The target was an isochorismatase family protein, with this sequence: MKHPSILNPRRAALAVIDMQEAFRPMIEGFADYAQRIAVLVQACRTLNVPILVTEQYPKGLGHTVAEIAAHLPEDLTPLEKLTFSACGVQEFDTQLRERHAEQVIVCGIEAHICVSQTVHDLLRLGYQVQLASDAIAARLPQNRDVALQKMTSHGAVMSSVEMAVFELCGAAGTDEFKQIQRLVKELR

The starting design was a 65-residue minibinder: DDAEIEALRKMLKAYLDLRREAEEAEEDDDDDDADDLEEEVREFGEWLGMYLSTFSDEILERVRQ

Here is the predicted structure of the unmutated complex.
């Protein structure tokens, strides 16, 4: 029996927030963030953890970047939004409940806008939120730092891609662990 | 920076193209398409206005050039 703050693949979900082409030039190191999110997505698929993806008005701002989209389930349809919080789209919470999610791993952009407001809404709705902090970015780095501090002070659990992935995996010596090891090496 | 300016110009162009499309649908007397496009113009315009307000006046002036 694991501590409640350890991720459980049967009760977790991944939320990827607004990783769209229009924002690529706005974020320093965007390619590195996209790569870390791609690893997280692939790990979630290997471990059968459901994935939700949001896009801010994709008709005008483009779609989720190819580095990430290439690894998403073929039948996944990103949830389009015009609100800052993903919870402004009723389908977001509906899909979490249908998949029996109790823990939501959050990554994406921007830390202090869509990410922070989504996290605060999820906390208010009773979810445990895990911040993949090395996969959460903002245009100005100080806004990322403040956002992480605010979210954790209100109950979000600070984490990282590697930490989240190994918690979801849970044990060495399995075929899943070998696949996870290969994915984590891409973080180097 | 120049990459930021060009990305903002592309967002603004997308908004202006949407407005032009909505104006054309109105002129063609296609009420269903015109109403849908006007709603998109309003919603994207509001989002874009809020997003642009997060940038300095210097950057916004360069975007308008």
């Amino acid at each position: 029996m694991k501590h409640p703050s350890i991720l459980n693949p049967r009760r977790a979900a991944l939320a990827v927030i607004d990783m769209q082409e229009a924002f690529r030039p706005m974020i320093e190191g965007f390619a590195d963030y996209a790569q870390r999110i791609a690893v997280l997505v692939q790990a979630c698929r290997t471990l059968n953890v459901p994935i939700l993806v949001t896009e801010q008005y994709p008709k005008g701002l483009g779609h989720t970047v190819a580095e990430i989209a290439a690894h998403l389930p073929e039948d996944l349809t990103p949830l389009e939004k015009l609100t800052f919080s993903a919870c402004g789209v009723q389908e977001f919470d509906t899909q979490l409940r249908e998949r029996h999610a109790e823990q939501v791993i959050v990554c994406g952009i921007e830390a202090h806008i869509c990410v922070s407001q989504t996290v605060h809404d999820l906390l208010r709705l009773g979810y445990q939120v895990q911040l993949a902090s090395d996969a959460i970015a903002a245009r100005l780095p100080q806004n990322r730092d403040v956002a992480l501090q605010k979210m954790t002070s209100h109950g979000a659990v600070m984490s990282s891609v590697e930490m989240a992935v190994f918690e979801l995996c849970g044990a060495a010596g399995t075929d899943e662990f070998k696949q996870i090891q290969r994915l984590v090496k891409e973080l180097r | 920076d120049d990459a930021e300016i060009e990305a903002l110009r592309k967002m603004l162009k997308a908004y202006l193209d949407l407005r032009r499309e909505a104006e054309e649908a109105e002129e063609d007397d296609d009420d269903d398409d015109a109403d849908d496009l006007e709603e998109e113009v309003r919603e994207f315009g509001e989002w874009l206005g809020m997003y642009l307000s997060t940038f300095s006046d210097e950057i916004l002036e360069r975007v308008r050039q």

Every structure and outcome here was computed rather than measured, with each effect obtained by comparing predicted interfaces.

Trial 1 made the substitution E4M in the binder's first helix, where the glutamate had rested against target M26. E4M was expected to improve binding, and the variant became the baseline, the design on which further substitutions were tried. M4 met the same target methionine. The likely advantage was a flexible, nonpolar side chain against a nonpolar partner, in place of a charge that prefers water.

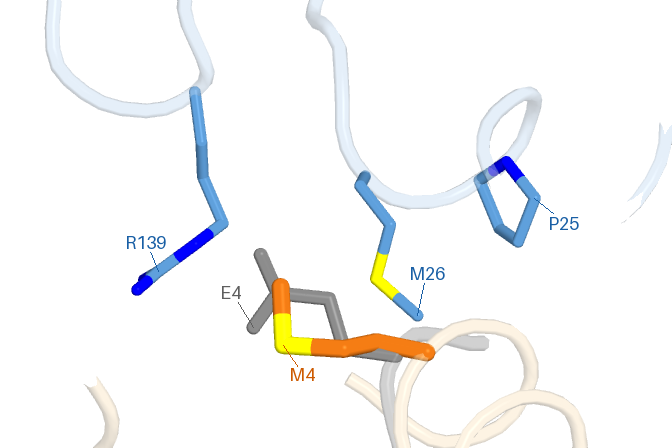
E4M near target P25, M26 and R139, with the old side chain in gray, the new one in orange and target residues in blue. Here and below, any dashes link polar atoms that lie close in one sampled model; only those that persist from model to model count as bonds in the text.

Trial 2 combined L16R, E43L and G49A. Binder E43, in the second helix, had leaned on target L82, while L16 and G49 had no lasting contact with the target. Set against the baseline, the variant was predicted to bind tighter, and all three substitutions were carried forward. L43 still met L82, and R16 and A49 found no steady partner. Pairing two leucines was the most plausible source of the gain, although E43L was never tested alone.

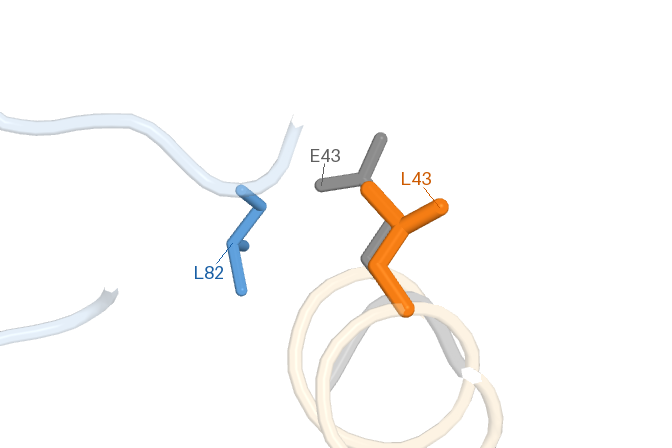
E43L beside target L82.

Trial 3 made D35A at a second-helix position that had no stable contact with the target. With this substitution applied, predicted binding stayed about flat, so the baseline kept D35. The alanine did not engage the target either, which probably explained why losing the charge mattered so little.

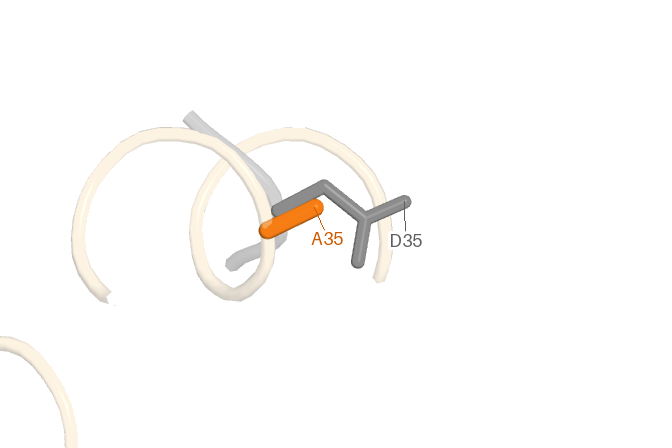
D35A, with no target residue near enough to be drawn.

Trial 4 combined A3G, F44G and F55Y. Binder A3 had only grazed target P25, F44 in the second helix had lain against Y57 and L61, and F55, in a loop, had met M26 and R139. With these in place, the binder appeared in the prediction to fall far short of the baseline, and they were dropped. The variant could not be placed reliably on the target, so its contacts were unknown. F44G was a natural suspect, since glycine both removes the ring and loosens a helix, but the other substitutions could have contributed.

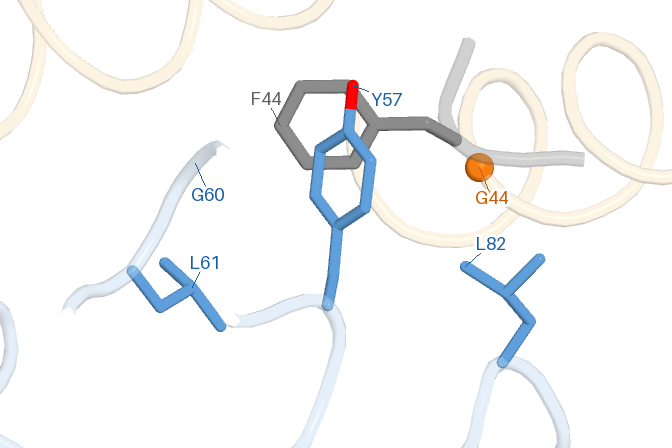
F44G among target Y57, G60, L61 and L82.

Trial 5 made Y51R in the second helix, where the tyrosine had sat against target F23. When it was introduced into the baseline, modelled binding was greatly weakened, and Y51 stayed. R51 formed a salt bridge with target E110 but also came close to the positive charge of target R139. Elsewhere, binder M4 and F55 lost their hold on target M26, and binder M11 shifted from F23 to M26. The salt bridge apparently could not pay for the repulsion and the disturbed hydrophobic packing.

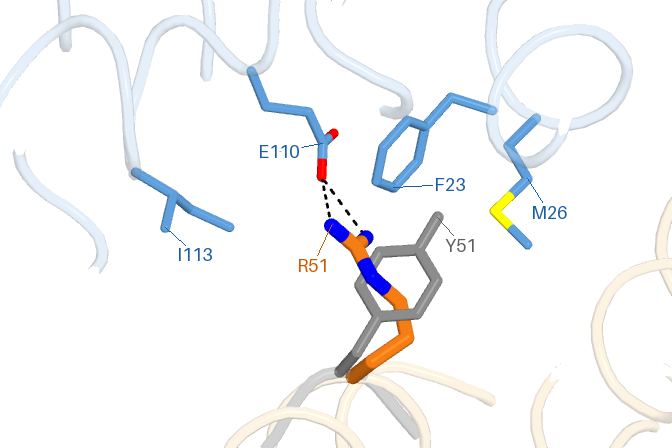
Y51R among target F23, M26, E110 and I113.

Trial 6 combined A7T, L18V and T54S. In the first helix, A7 had touched target P25 and L18 had touched Y57. In the second, T54 had hydrogen-bonded to target R139, in part through backbone. This variant was expected to bind the target more tightly than the baseline, and it took over that role with all three substitutions. T7 reached across target A22, P25 and M26, V18 only brushed Y57 and K59, and S54 preserved the hydrogen bonding to R139. Binder M11 lost its contact with target F23. The wider reach of T7 may have outweighed the lost packing, but the trial did not isolate it.

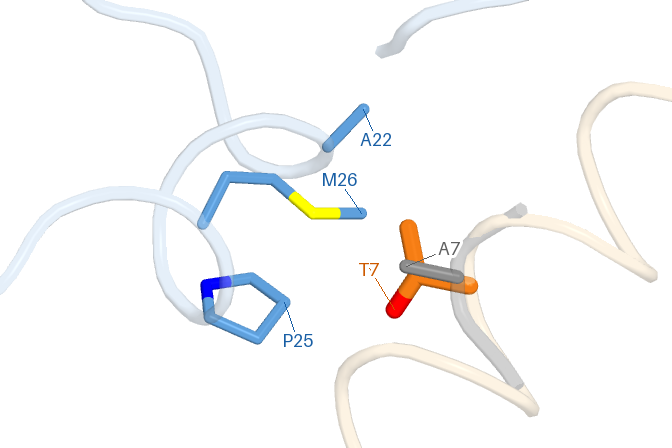
A7T beside target A22, P25 and M26.

Trial 7 made E21Q in the binder's first helix, where the glutamate had formed a salt bridge with target K59. E21Q was expected to leave binding about as it was, and it was not adopted. The neutral glutamine had no steady target partner. This salt bridge therefore seemed to be worth little, as is common for charge pairs that compete with water.

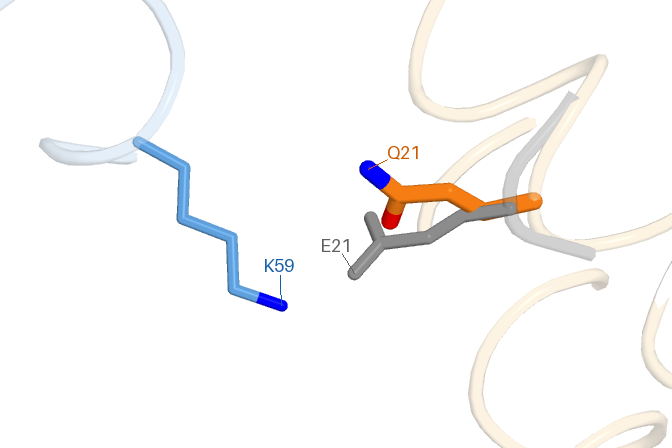
E21Q near target K59.

Trial 8 made E40R in the second helix. The glutamate had lain against target Y57, hydrogen-bonded to it and formed a salt bridge with K59. Compared with the baseline, the variant was predicted to bind far more weakly, so E40 was retained. R40 rested on Y57 and L82 but made neither polar interaction, while binder V18 and F44 picked up contacts with target K59 and G60, respectively. The added packing probably could not make up for losing the hydrogen bond and reversing the charge near a lysine.

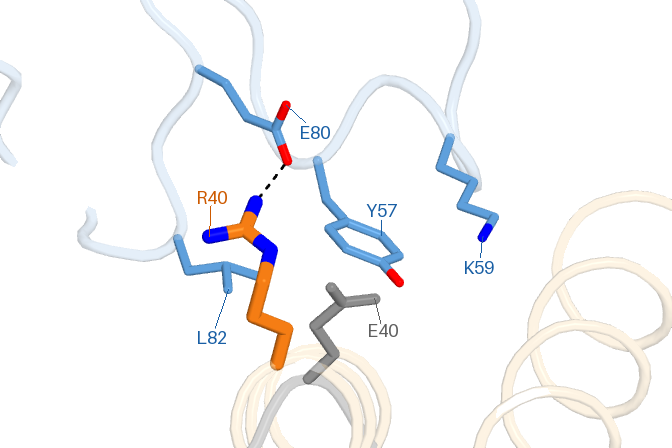
E40R among target Y57, K59, E80 and L82.

Trial 9 combined T7V, V18L and D36E. Binder T7 had covered target A22, P25 and M26, V18 had skimmed Y57 and K59, and D36 had no regular partner on the target. With these applied, computed binding went down, and the baseline stood. V7 kept the threonine's partners, L18 regained its packing against Y57, and E36 remained unengaged. The contacts did not explain the decline.

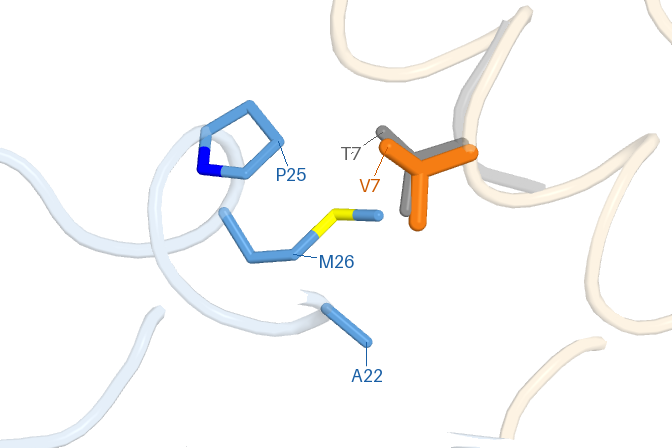
T7V beside target A22, P25 and M26.

Trial 10 combined T7L, V18A and F44Y. Binder T7 had sat on target A22, P25 and M26, V18 had lightly touched Y57 and K59, and F44 had pressed on Y57 and L61. Carrying these substitutions, the modelled binder underperformed the baseline by a wide margin and was set aside. No dependable bound arrangement emerged. The larger leucine or the added tyrosine hydroxyl may have crowded a close-fitting surface.

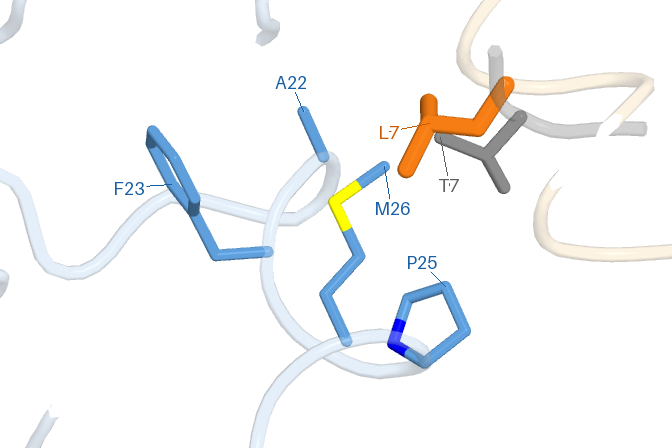
T7L near target A22, F23, P25 and M26.

Trial 11 combined L8F, L37F and F55A. Binder L8 and F55 had both contacted target M26, F55 had also met R139, and L37 had just reached K59. Once these were introduced, predicted binding was sharply weakened, and none was kept. The binder's position was too uncertain to assign contacts. Enlarging one neighbor of M26 while cutting another down to a methyl group could have spoiled the fit around that methionine.

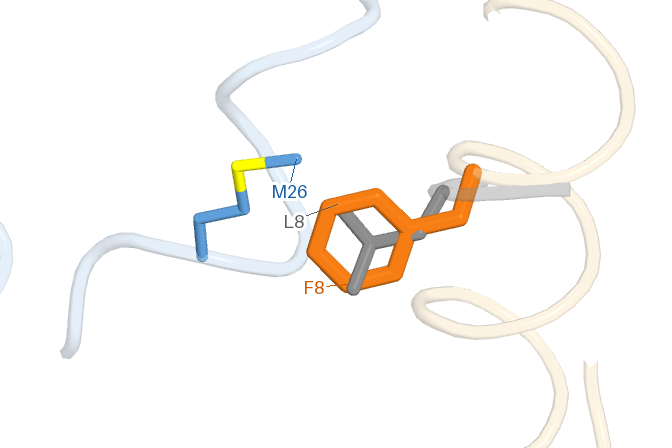
L8F beside target M26.

Trial 12 combined T7Y, E40W and F44Y. Binder T7 had contacted target A22, P25 and M26, E40 had made polar interactions with Y57 and K59, and F44 had lain on Y57 and L61. The variant was expected to bind much more weakly than the baseline and was discarded. The prediction offered no trustworthy placement. Tryptophan could not have kept the salt bridge of E40, and three larger side chains may have been hard to accommodate, but their effects could not be separated.

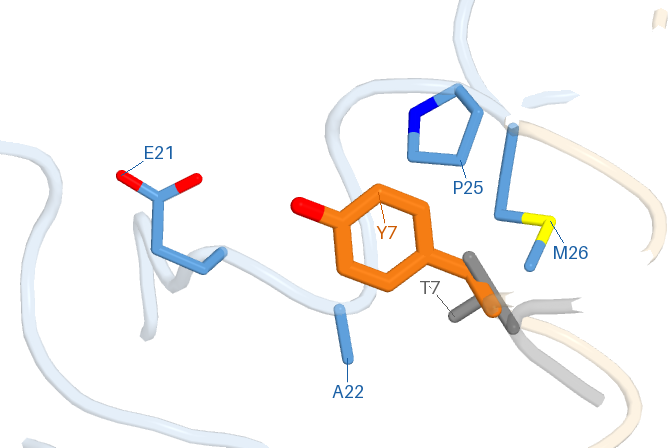
T7Y near target E21, A22, P25 and M26.

Trial 13 combined M4F, S54W and F55W. Binder M4 had touched target M26, S54 had hydrogen-bonded to R139, and F55 had rested against both. Together the substitutions were expected to weaken binding severely, and the baseline was unchanged. New contacts could not be read with confidence. One possibility was that the surface around M26 and R139 had too little room for so much aromatic bulk.

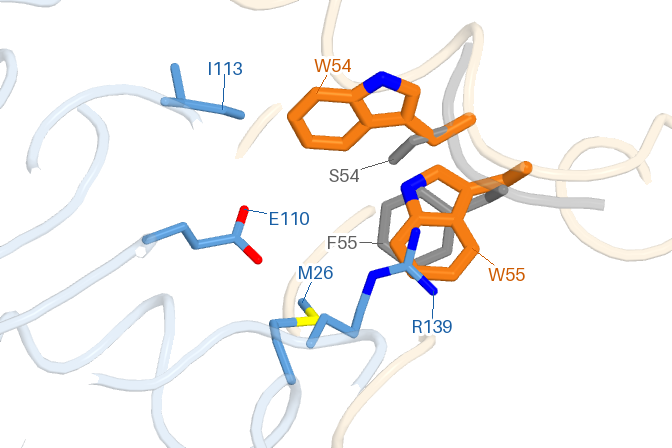
S54W and F55W, with the variant laid onto the earlier design's pose, near target M26, E110, I113 and R139.

Trial 14 combined A3G, M4A and F44L. Binder A3 had grazed target P25, M4 had leaned on M26, and F44 had met Y57 and L61. Against the baseline, the variant was computed to bind more weakly, and it was not carried forward. G3 only brushed target P25 and M26, A4 only brushed M26 and R139, and L44 kept Y57 but traded L61 for L82.

Contacts along the first helix also shifted. Binder E6 settled on target P25, and L8 lost M26. T7 gave up its packing on A22 and P25 for contact with F23 and a hydrogen bond to the A22 backbone. The smaller side chains probably left M26 and L61 less well covered, though no single substitution could be blamed.

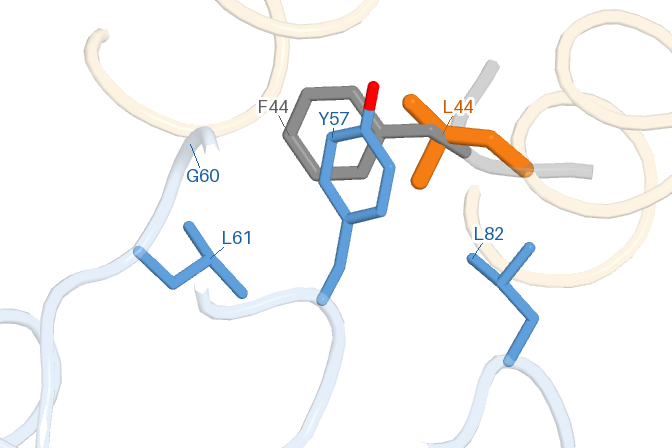
F44L among target Y57, G60, L61 and L82.

Trial 15 combined M4I, L8D and L43Y. Binder M4 and L8 had both lain against target M26, and L43 against L82. When these were applied, predicted binding fell steeply, and the variant was rejected. It had no well-defined position on the target. A carboxylate beside nonpolar M26 was a plausible cost, as were the altered shapes at binder positions 4 and 43.

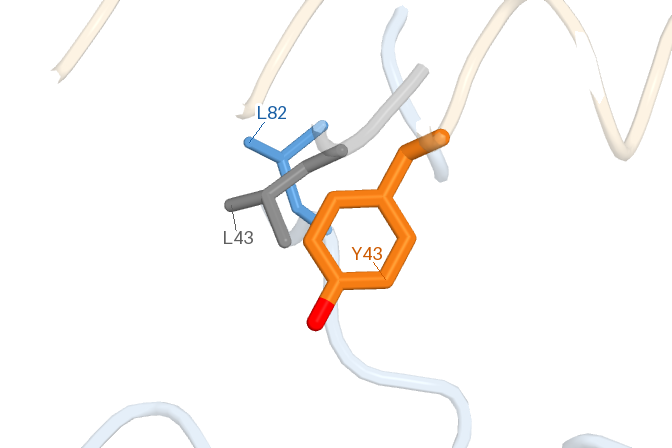
L43Y beside target L82.

Trial 16 combined A14V, E40D and F44K. Binder A14 had fitted against target G60, E40 had engaged Y57 and K59, and F44 had covered Y57 and L61. With all three in place, the binder was predicted to trail the baseline badly, so none was adopted. The complex was too uncertain to interpret. On chemical grounds, valine may have crowded G60, aspartate may have been too short for the glutamate's partners, and lysine would have brought a charge into a hydrophobic site.

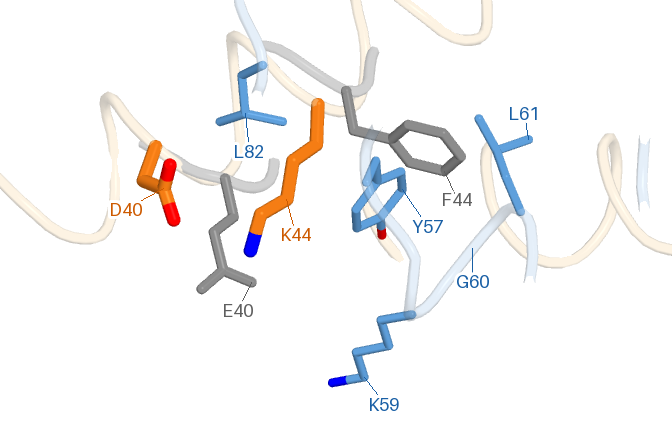
F44K and E40D among target Y57, K59, G60, L61 and L82.

Trial 17 combined L8A, M11P and V18T, all in the first helix. L8 had touched target M26, M11 had rested on A22 and L61, and V18 had skimmed Y57 and K59. Introducing them greatly weakened modelled binding, and the baseline held. No reliable binding mode was found. Proline lacks the backbone hydrogen bond donor that a helix needs, so it may have distorted this one, while alanine would have offered M26 less surface.

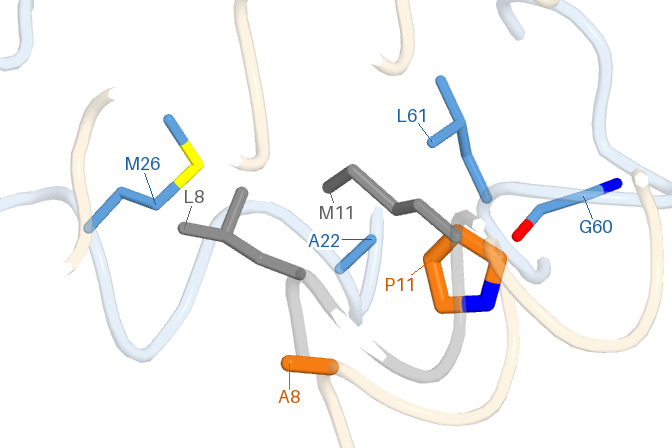
M11P and L8A near target A22, M26, G60 and L61.

Trial 18 made L8F alone, replacing the leucine that had sat against target M26. This variant was expected to bind the target more weakly than the baseline, so L8 was kept. F8 still met M26, and binder F44 gained contact with target G60, but A14 lost G60 and binder E21 lost its salt bridge with K59. These distant changes suggested that the larger ring had nudged the first helix. The decline was milder than in trial 11, implying that L37F, F55A or both had added to the loss there.

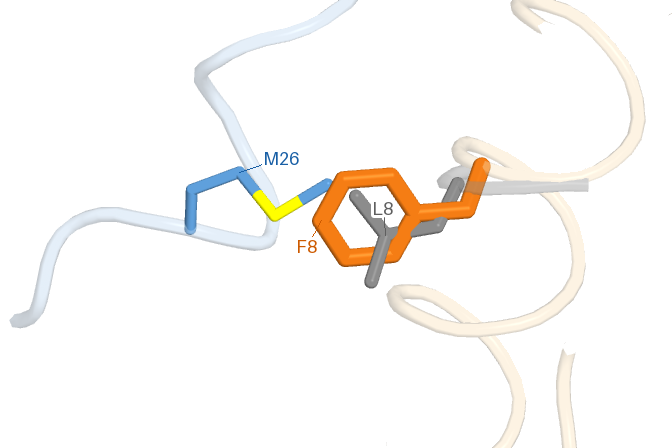
L8F next to target M26.

The best design overall came from trial 6. It carried E4M, A7T, L16R, V18 in place of L18, E43L, G49A and T54S, and it was predicted to bind far better than the starting design, with a confidently modelled interface.

Its sequence was: DDAMIETLRKMLKAYRDVRREAEEAEEDDDDDDADDLEEEVRLFGEWLAMYLSSFSDEILERVRQ

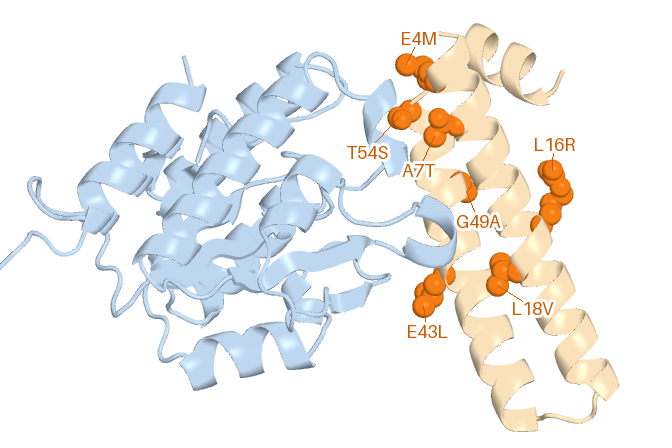
The whole final complex, with the target in pale blue, the binder in pale orange and side chains that differ from the start as orange spheres.

The predictions favored a binder that surrounded target M26 with well-fitted, mostly nonpolar side chains: M4, T7, L8 and F55, with T7 also covering A22 and P25. Further along the first helix, M11 lay on target A22 and L61, and the small A14 fitted against G60. The second helix supplied a hydrophobic face, with L43 on target L82, F44 on Y57 and L61, and Y51 on F23. Binder W47, against F23, Q56, L61 and F84, and M50, against F84 and I113, completed that face but were never varied. The favored polar groups were a glutamate at binder position 40, for target Y57 and K59, and a small hydroxyl side chain at 54, for R139. The charges at binder positions 21 and 35 appeared dispensable.

The clearest things to avoid, each predicted from a single substitution, were arginine at binder position 40 or 51 and, less severely, phenylalanine at 8. Combined substitutions argued more tentatively against replacing F44 or F55, adding bulk at 7 or 54, putting charge into hydrophobic contacts, and placing proline in the first helix.